# Side-chain swaps in a nanobody against quercetin 2,3-dioxygenase

The target is quercetin 2,3-dioxygenase from Thermaceae.

Target sequence: MGAYTRAMNVFPEWFKAFRHVTLWPGMDMPVLSGQGGQIGFGHVSEDTEVPEHAHSGQWGVVLEGRVEFVIGGERRVYTKGDYYHIPAGVPHSARLAAGTAFIDVWEGRRFSEESMK

Starting nanobody, numbered sequentially along the chain: EVQLVESGGGVVQPGGSLRLSCAASGFTFSEYAMHWVRQAPGKGPEWVSSINDGGKYILYADSVKGRFTISRDNSKNTLYLQMNSLRPEDTALYYCARTLNNDQGVIRDLRFFDYSSQGTLVTVSS

Co-folded model of the target and the binder:
């Protein structure tokens, strides 16, 4: 039994070397920034509620687990392999089951340089 | 350091209007999403509205949608809340707040706010 444990999320440990942002209380997420957008690699270890919010356009895919989104008032459940597109400015909220992993991509600069650690 | 100073509160009859202002200093106002929060007597704080750094993305609580308008003037470092069709249940201490992590999105959860003003009292009564 080594010094590291089998990670409960699908992302390699070296993703931790990316800069990261605190997306929600209790959730730090590695983020890569480019000219046209940003990519986040999300994982939650516990059942998590994401409050209603809005921002630039977002695309994402569920890699493991279950996400119950409310997007523009419409409720849908997304599981492994499902993708979603949230147009810019559309209010949305979510419930994520423990163990859920996802990749989110945002147009433009969703997170400022000051907020990335 | 970071300061948020609100004004514009007062006593108004039901159906009336008020405009609140929040003057910001000590940080680059134009890079932060901003929020209005209210706290009625004997109750916990309630999120009212949020506006992103550029003014393009806005959220409202259902209880105020259609009656309140959030806006900002980045050239004056000032956040505004236009409150129309006021009701007795709008009576509260209103304060403004800044987003925790310099986040450019809007969010309705008070746990994400790192600085707030002291508040200005709005009383709606006949």
């Amino acid at each position: 039994m080594g010094a590291y444990t089998r990670a409960m999320n699908v992302f390699p440990e070296w993703f931790k070397a990316f800069r990261h942002v605190t997306l929600w209380p209790g959730m730090d997420m590695p983020v890569l920034s480019g000219q046209g957008g940003q990519i986040g690699f999300g994982h939650v270890s516990e059942d998590t509620e994401v409050p209603e919010h809005a921002h630039s356009g977002q695309w994402g895919v569920v890699l493991e687990g279950r996400v119950e989104f409310v997007i523009g008032g419409e409720r849908r459940v997304y599981t492994k392999g499902d993708y979603y597109h949230i147009p810019a400015g559309v209010p949305h909220s979510a419930r994520l089951a423990a163990g859920t992993a996802f990749i989110d991509v945002w147009e433009g600069r969703r997170f400022s340089e000051e907020s990335m650690k | 350091e970071v300061q948020l100073v609100e004004s514009g509160g007062g006593v108004v009859q039901p159906g009336g209007s008020l405009r609140l202002s929040c003057a910001a200093s000590g940080f680059t106002f134009s890079e932060y999403a901003m929020h209005w929060v209210r706290q009625a007597p004997g109750k916990g704080p309630e999120w009212v509205s949020s506006i992103n750094d550029g003014g393009k993305y806005i959220l409202y609580a259902d209880s105020v949608k259609g009656r309140f308008t959030i806006s900002r003037d980045n050239s004056k470092n000032t956040l505004y809340l236009q409150m129309n069709s006021l009701r007795p249940e709008d009576t509260a201490l209103y304060y403004c707040a800044r987003t925790l992590n310099n986040d450019q999105g809007v969010i309705r959860d008070l746990r994400f706010f790192d600085y707030s003003s002291q508040g200005t009292l709005v009383t709606v009564s006949s």

All structures and changes in binding here are computed predictions, not measurements.

## Q104Y

Binder Q104 only grazes target R109, R110 and S112. Swapping it for tyrosine is predicted to strengthen binding, and this design becomes the template. The pose shifts, with Y104 resting against target L23 and W24, while binder D103 gains contacts with target L23 and F111. The ring probably helps by covering a hydrophobic patch.

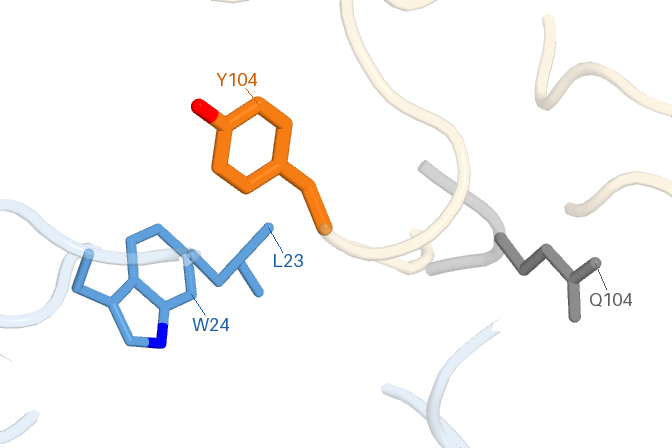
Q104Y beside target L23 and W24, with the old side chain gray, the new one orange and target residues blue. Dashes in these pictures mark polar contacts in a single prediction; the text follows the consensus of the predictions, so the two can differ.

## D103W/R108N

In the template, D103 touches target L23 and F111 and hydrogen-bonds to R110, S112 and S115, while binder R108 forms a salt bridge with target E52. The double swap is computed to be strongly unfavorable. In a shifted pose, W103 meets target W24, V50, H53 and R110, and N108 finds no lasting partner. The added bulk apparently cannot repay the lost polar bonds, though either swap could be responsible.

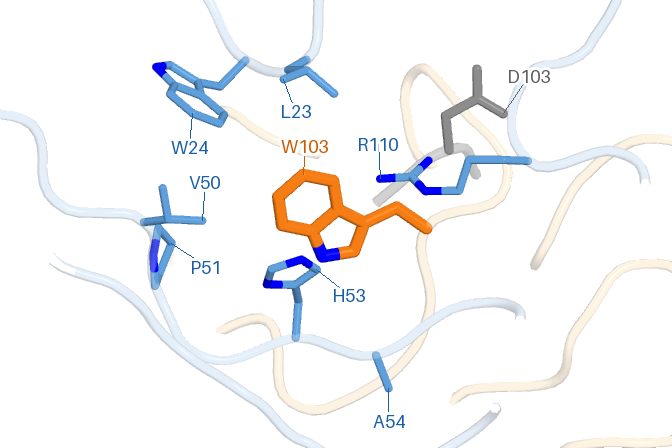
D103W among target W24, V50, H53 and R110.

## Y104I

Isoleucine replaces the binder tyrosine lying against target L23 and W24. Binding is predicted to weaken sharply. The nanobody shifts, and I104 pairs its backbone with target A54 instead. Hydrophobicity alone seems insufficient to keep this position on its patch.

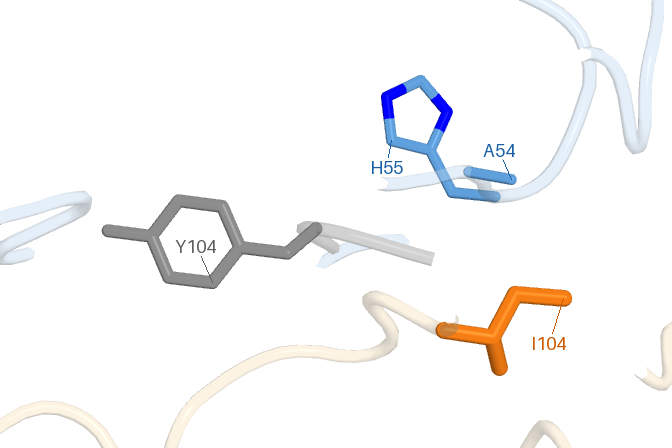
Y104I near target A54 and H55.

## G105R/V106A

Binder G105 brushes target A54, and binder V106 makes a backbone hydrogen bond with the same residue. Changing both is computed to be highly unfavorable. The nanobody adopts a different pose, with R105 against target A54 and P91 and A106 skimming target E52 and H53. Alanine could make the same backbone bond, so its loss suggests a displaced loop.

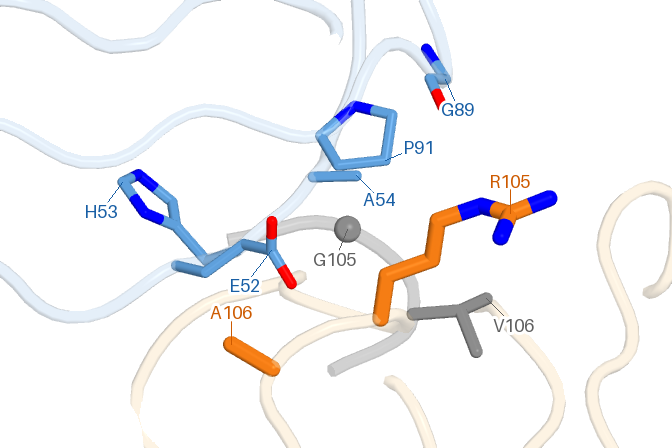
G105R/V106A with target E52, H53, A54 and P91.

## Y57Q/Y104A

Binder Y57 covers target H55, S56, A88 and G89, and binder Y104 covers target L23 and W24. Removing both rings is predicted to weaken binding greatly. Q57 hardly reaches the old partners, and A104 makes a backbone bond to target A54 as the pose shifts. Lost packing at both sites is the likely cost.

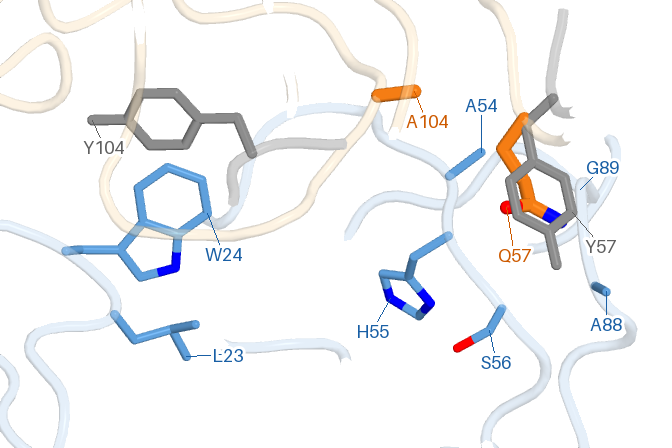
Y57Q/Y104A with target L23, W24, A54, H55, S56, A88 and G89.

## D103S/F112L

These swaps alter binder D103, which hydrogen-bonds to target R110, S112 and S115, and binder F112, which leans on target W24 and P51. Together they are computed to be very unfavorable. S103 keeps the backbone bond to target R110 and reaches the target T22 backbone, but loses both serines. L112 touches target W24 and P25. Either the thinner polar network or the missing ring could explain the result.

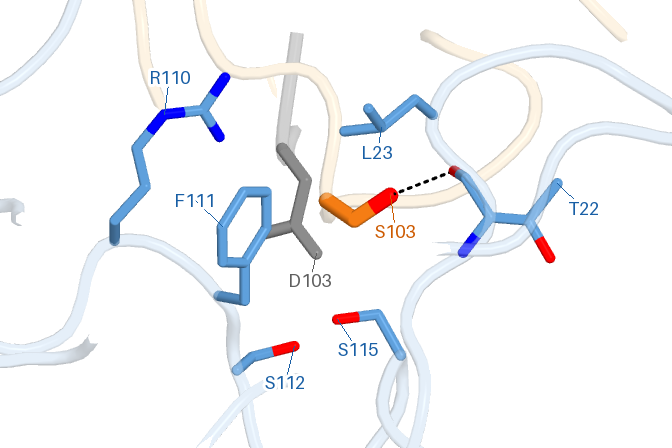
D103S amid target T22, R110, S112 and S115.

## Y57V

Here only binder Y57 changes, the residue spanning target H55, S56, A88 and G89. Valine is predicted to weaken binding substantially. It retains just H55, and binder D103 loses its contacts with target L23 and S112. A short, branched side chain probably cannot bridge the two target loops as the ring does.

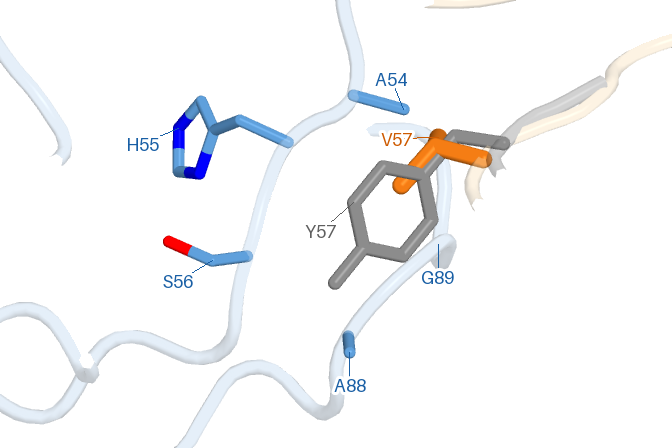
Y57V facing target H55, S56, A88 and G89.

## Y57L/L59T

Binder Y57 lies across the target loops bearing H55 and A88, with binder L59 nearby on target P91. This pair of swaps is computed to be strongly unfavorable. Neither new residue holds a stable contact, and the pose shifts. The original pair may brace this side of the interface.

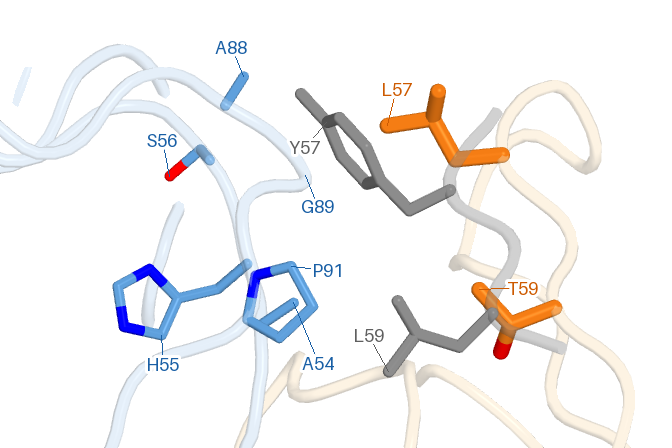
Y57L/L59T near target H55, A88, G89 and P91.

## L59N

Binder L59, whose partner is target P91, becomes the similarly sized but polar asparagine. The swap is predicted to weaken binding by a wide margin. N59 makes no steady contact, and binder Y57 leaves target H55 as the nanobody moves. New hydrogen bonds from binder T28 and Y32 to target E114 do not compensate. Proline's nonpolar ring likely prefers a hydrocarbon neighbor.

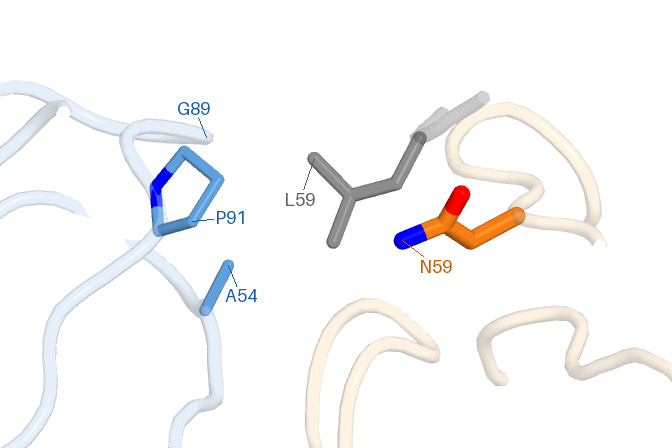
L59N with target A54, G89 and P91.

## D103N/Y104N

Asparagines replace binder D103, bonded to target R110, S112 and S115, and binder Y104, seated on target L23 and W24. The design is computed to be unfavorable. In the shifted pose N103 keeps only target S112, while N104 hydrogen-bonds to target S56 and the backbones of R109 and R110. These new bonds may partly offset what is lost.

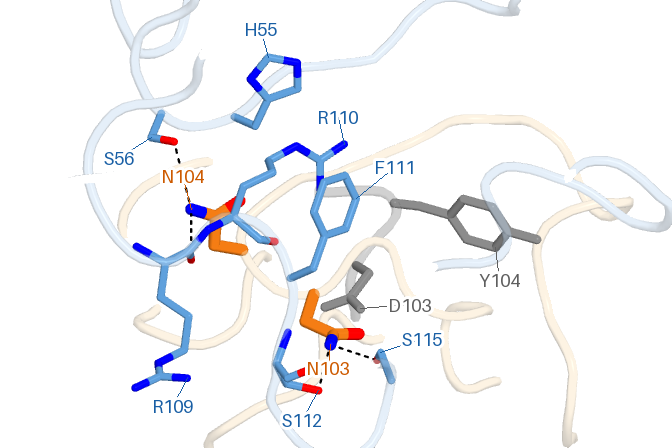
D103N/Y104N among target S56, R109, R110 and S112.

## G105V

Binder G105 has no side chain and makes only glancing contact with target A54. Valine here is predicted to weaken binding. It reaches target H53, H55 and R110, but the pose shifts and binder D103 loses its backbone bond to R110. Glycine's small size or flexibility may be what lets the loop settle.

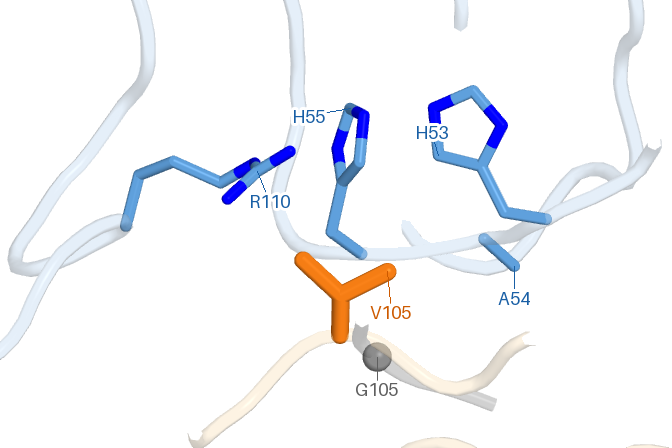
G105V beside target H53, H55 and R110.

## Y57F/Y104R

Binder Y57, on target H55, S56, A88 and G89, loses its hydroxyl, while binder Y104, on target L23 and W24, becomes arginine. The combination is computed to be highly unfavorable. F57 keeps the same partners, whereas R104 turns to target R109 and R110 in a shifted pose. That points toward position 104, although phenylalanine at 57 is not tested alone.

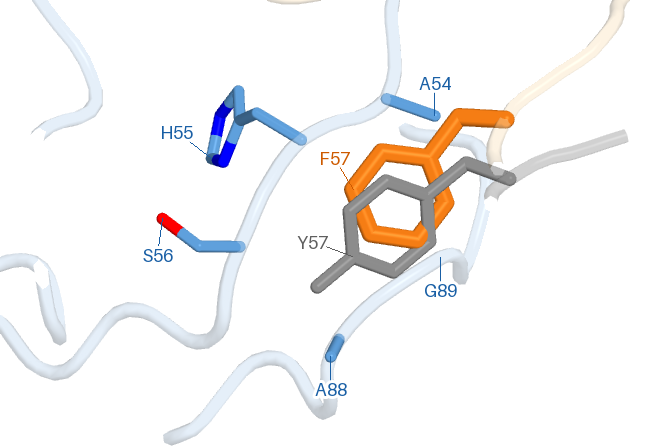
Y57F against target H55, S56, A88 and G89.

## N101D

Binder N101 lies at the fringe of target L23 and S115. Aspartate is predicted to weaken binding severely. D101 scarcely meets target T22 and S115, so its own contacts do not explain the drop. The pose shifts and binder D103 loses its hydrogen bonds to target S112, perhaps because another negative charge nearby disturbs the loop.

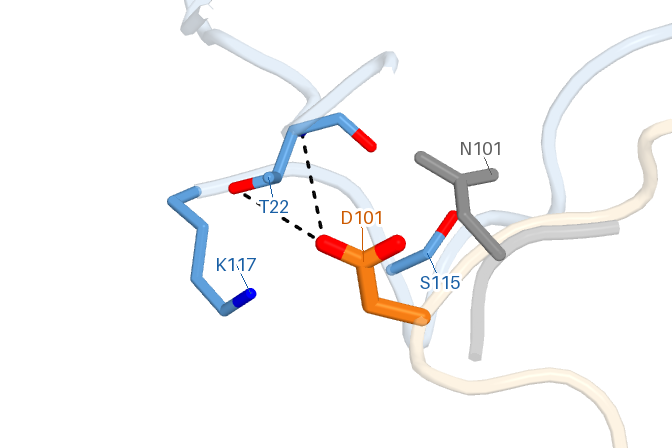
N101D near target T22, S115 and K117.

## I107S

Binder I107 nestles among target W24, P51 and H53. The swap to serine is computed to be unfavorable. S107 only brushes target E52 and H53, and the pose shifts. A small polar group probably leaves this cluster of rings poorly covered, and a new salt bridge from binder D103 to target R110 does not make up for it.

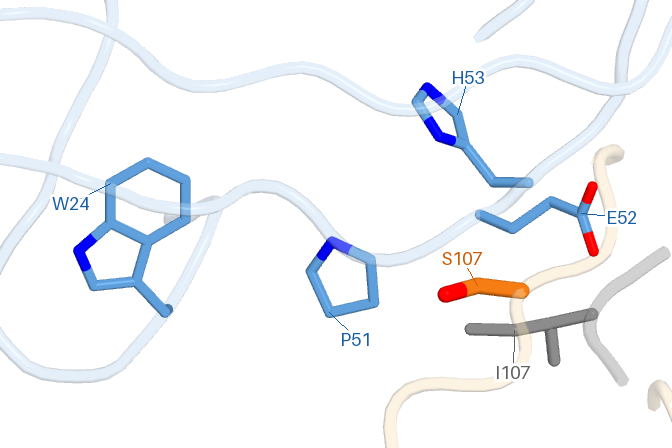
I107S with target W24, P51, E52 and H53.

## L59K

Lysine takes the place of binder L59, which rests on target P91. This is predicted to weaken binding. K59 has no consistent partner, and binder Y57 slips off target H55 and G89 as the pose shifts. As with asparagine, a polar end seems poorly matched to the proline.

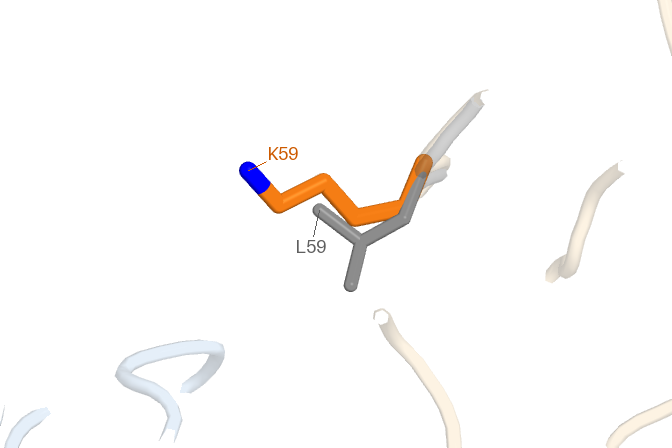
L59K, with no target residue close enough to be drawn.

## Y104I/I107S

Binder Y104 and I107 share target W24, the first also touching target L23 and the second P51 and H53. Combining their swaps is computed to be very unfavorable. The pose shifts, I104 again makes a backbone bond with target A54, and S107 merely skims target P51 and E52. Each swap is costly alone, and neither appears to rescue the other.

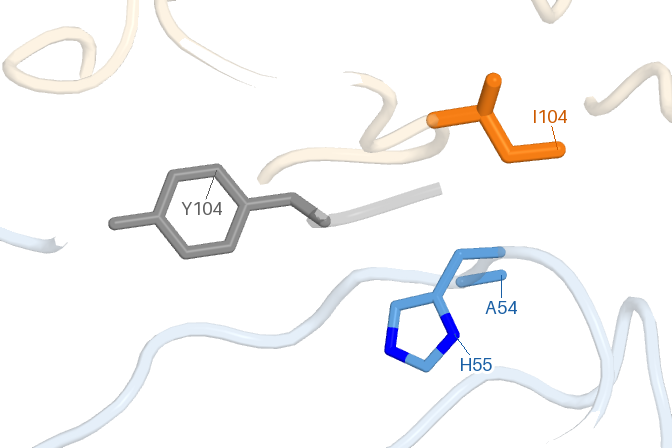
Y104I in the double swap, beside target A54 and H55.

## Y104W

The binder tyrosine on target L23 and W24 becomes a larger aromatic. Binding is predicted to weaken. W104 relocates to target A54, H55, A88 and G89, while binder Y57 loses H55 and G89 and binder L59 leaves target P91. The indole seems to compete for the surface Y57 normally occupies.

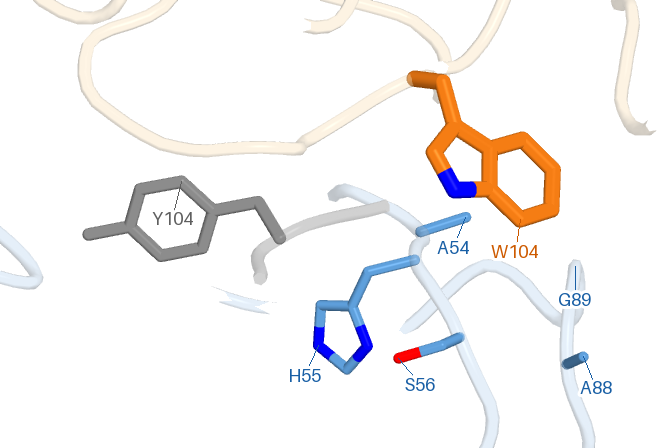
Y104W among target A54, H55, A88 and G89.

## R108T/F112Y

Binder R108 is salt-bridged to target E52, and binder F112 sits against target W24 and P51. These swaps are predicted to strengthen binding greatly, and both join the template. T108 hydrogen-bonds to the backbone and side chain of target E52, while Y112 keeps the old ring's partners. Close hydrogen bonding may suit E52 better than a flexible salt bridge, but neither swap is isolated, so the credit cannot be assigned. Binder D103 loses target L23, suggesting that contact is dispensable.

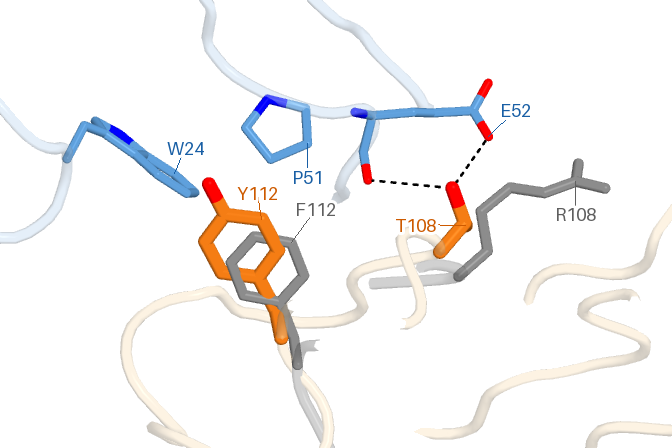
R108T/F112Y with target W24, P51 and E52.

## The final design: Q104Y/R108T/F112Y

The best design has a confidently modelled interface and is predicted to bind much more strongly than the starting nanobody.

Final sequence: EVQLVESGGGVVQPGGSLRLSCAASGFTFSEYAMHWVRQAPGKGPEWVSSINDGGKYILYADSVKGRFTISRDNSKNTLYLQMNSLRPEDTALYYCARTLNNDYGVITDLRYFDYSSQGTLVTVSS

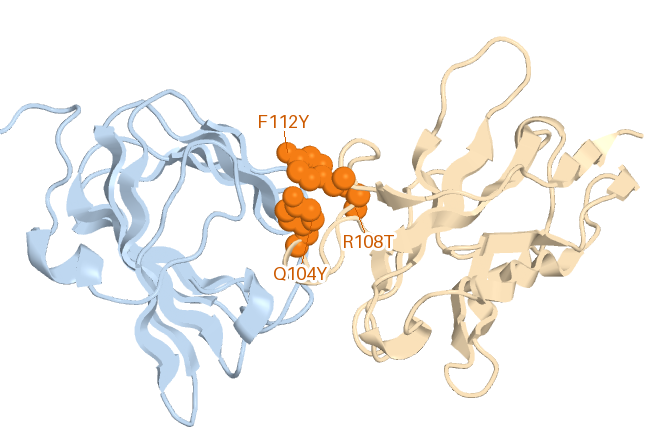
The whole final complex, with the target pale blue, the binder pale orange and side chains changed from the start as orange spheres.

## What this target wants

The site is mostly loops, and the predictions favor covering its nonpolar surfaces with well-fitted side chains. On the binder, that means tyrosine at 104 for target L23 and W24, isoleucine at 107 for target W24, P51 and H53, and probably an aromatic at 112. Binder Y57 spans target H55, S56, A88 and G89, supported by a nonpolar L59 on target P91.

Among polar contacts, the models favor binder D103 bonding to target S112 and S115, the binder V106 backbone pairing with target A54, and binder T108, tested only alongside Y112, engaging target E52.

They disfavor shrinking binder residue 57 or 107, making 59 polar, adding bulk at G105, placing aspartate at 101, and every tested replacement for Y104. Extra contacts with target E114 are a poor guide, since they often appear when the nanobody has slipped away from these core interactions.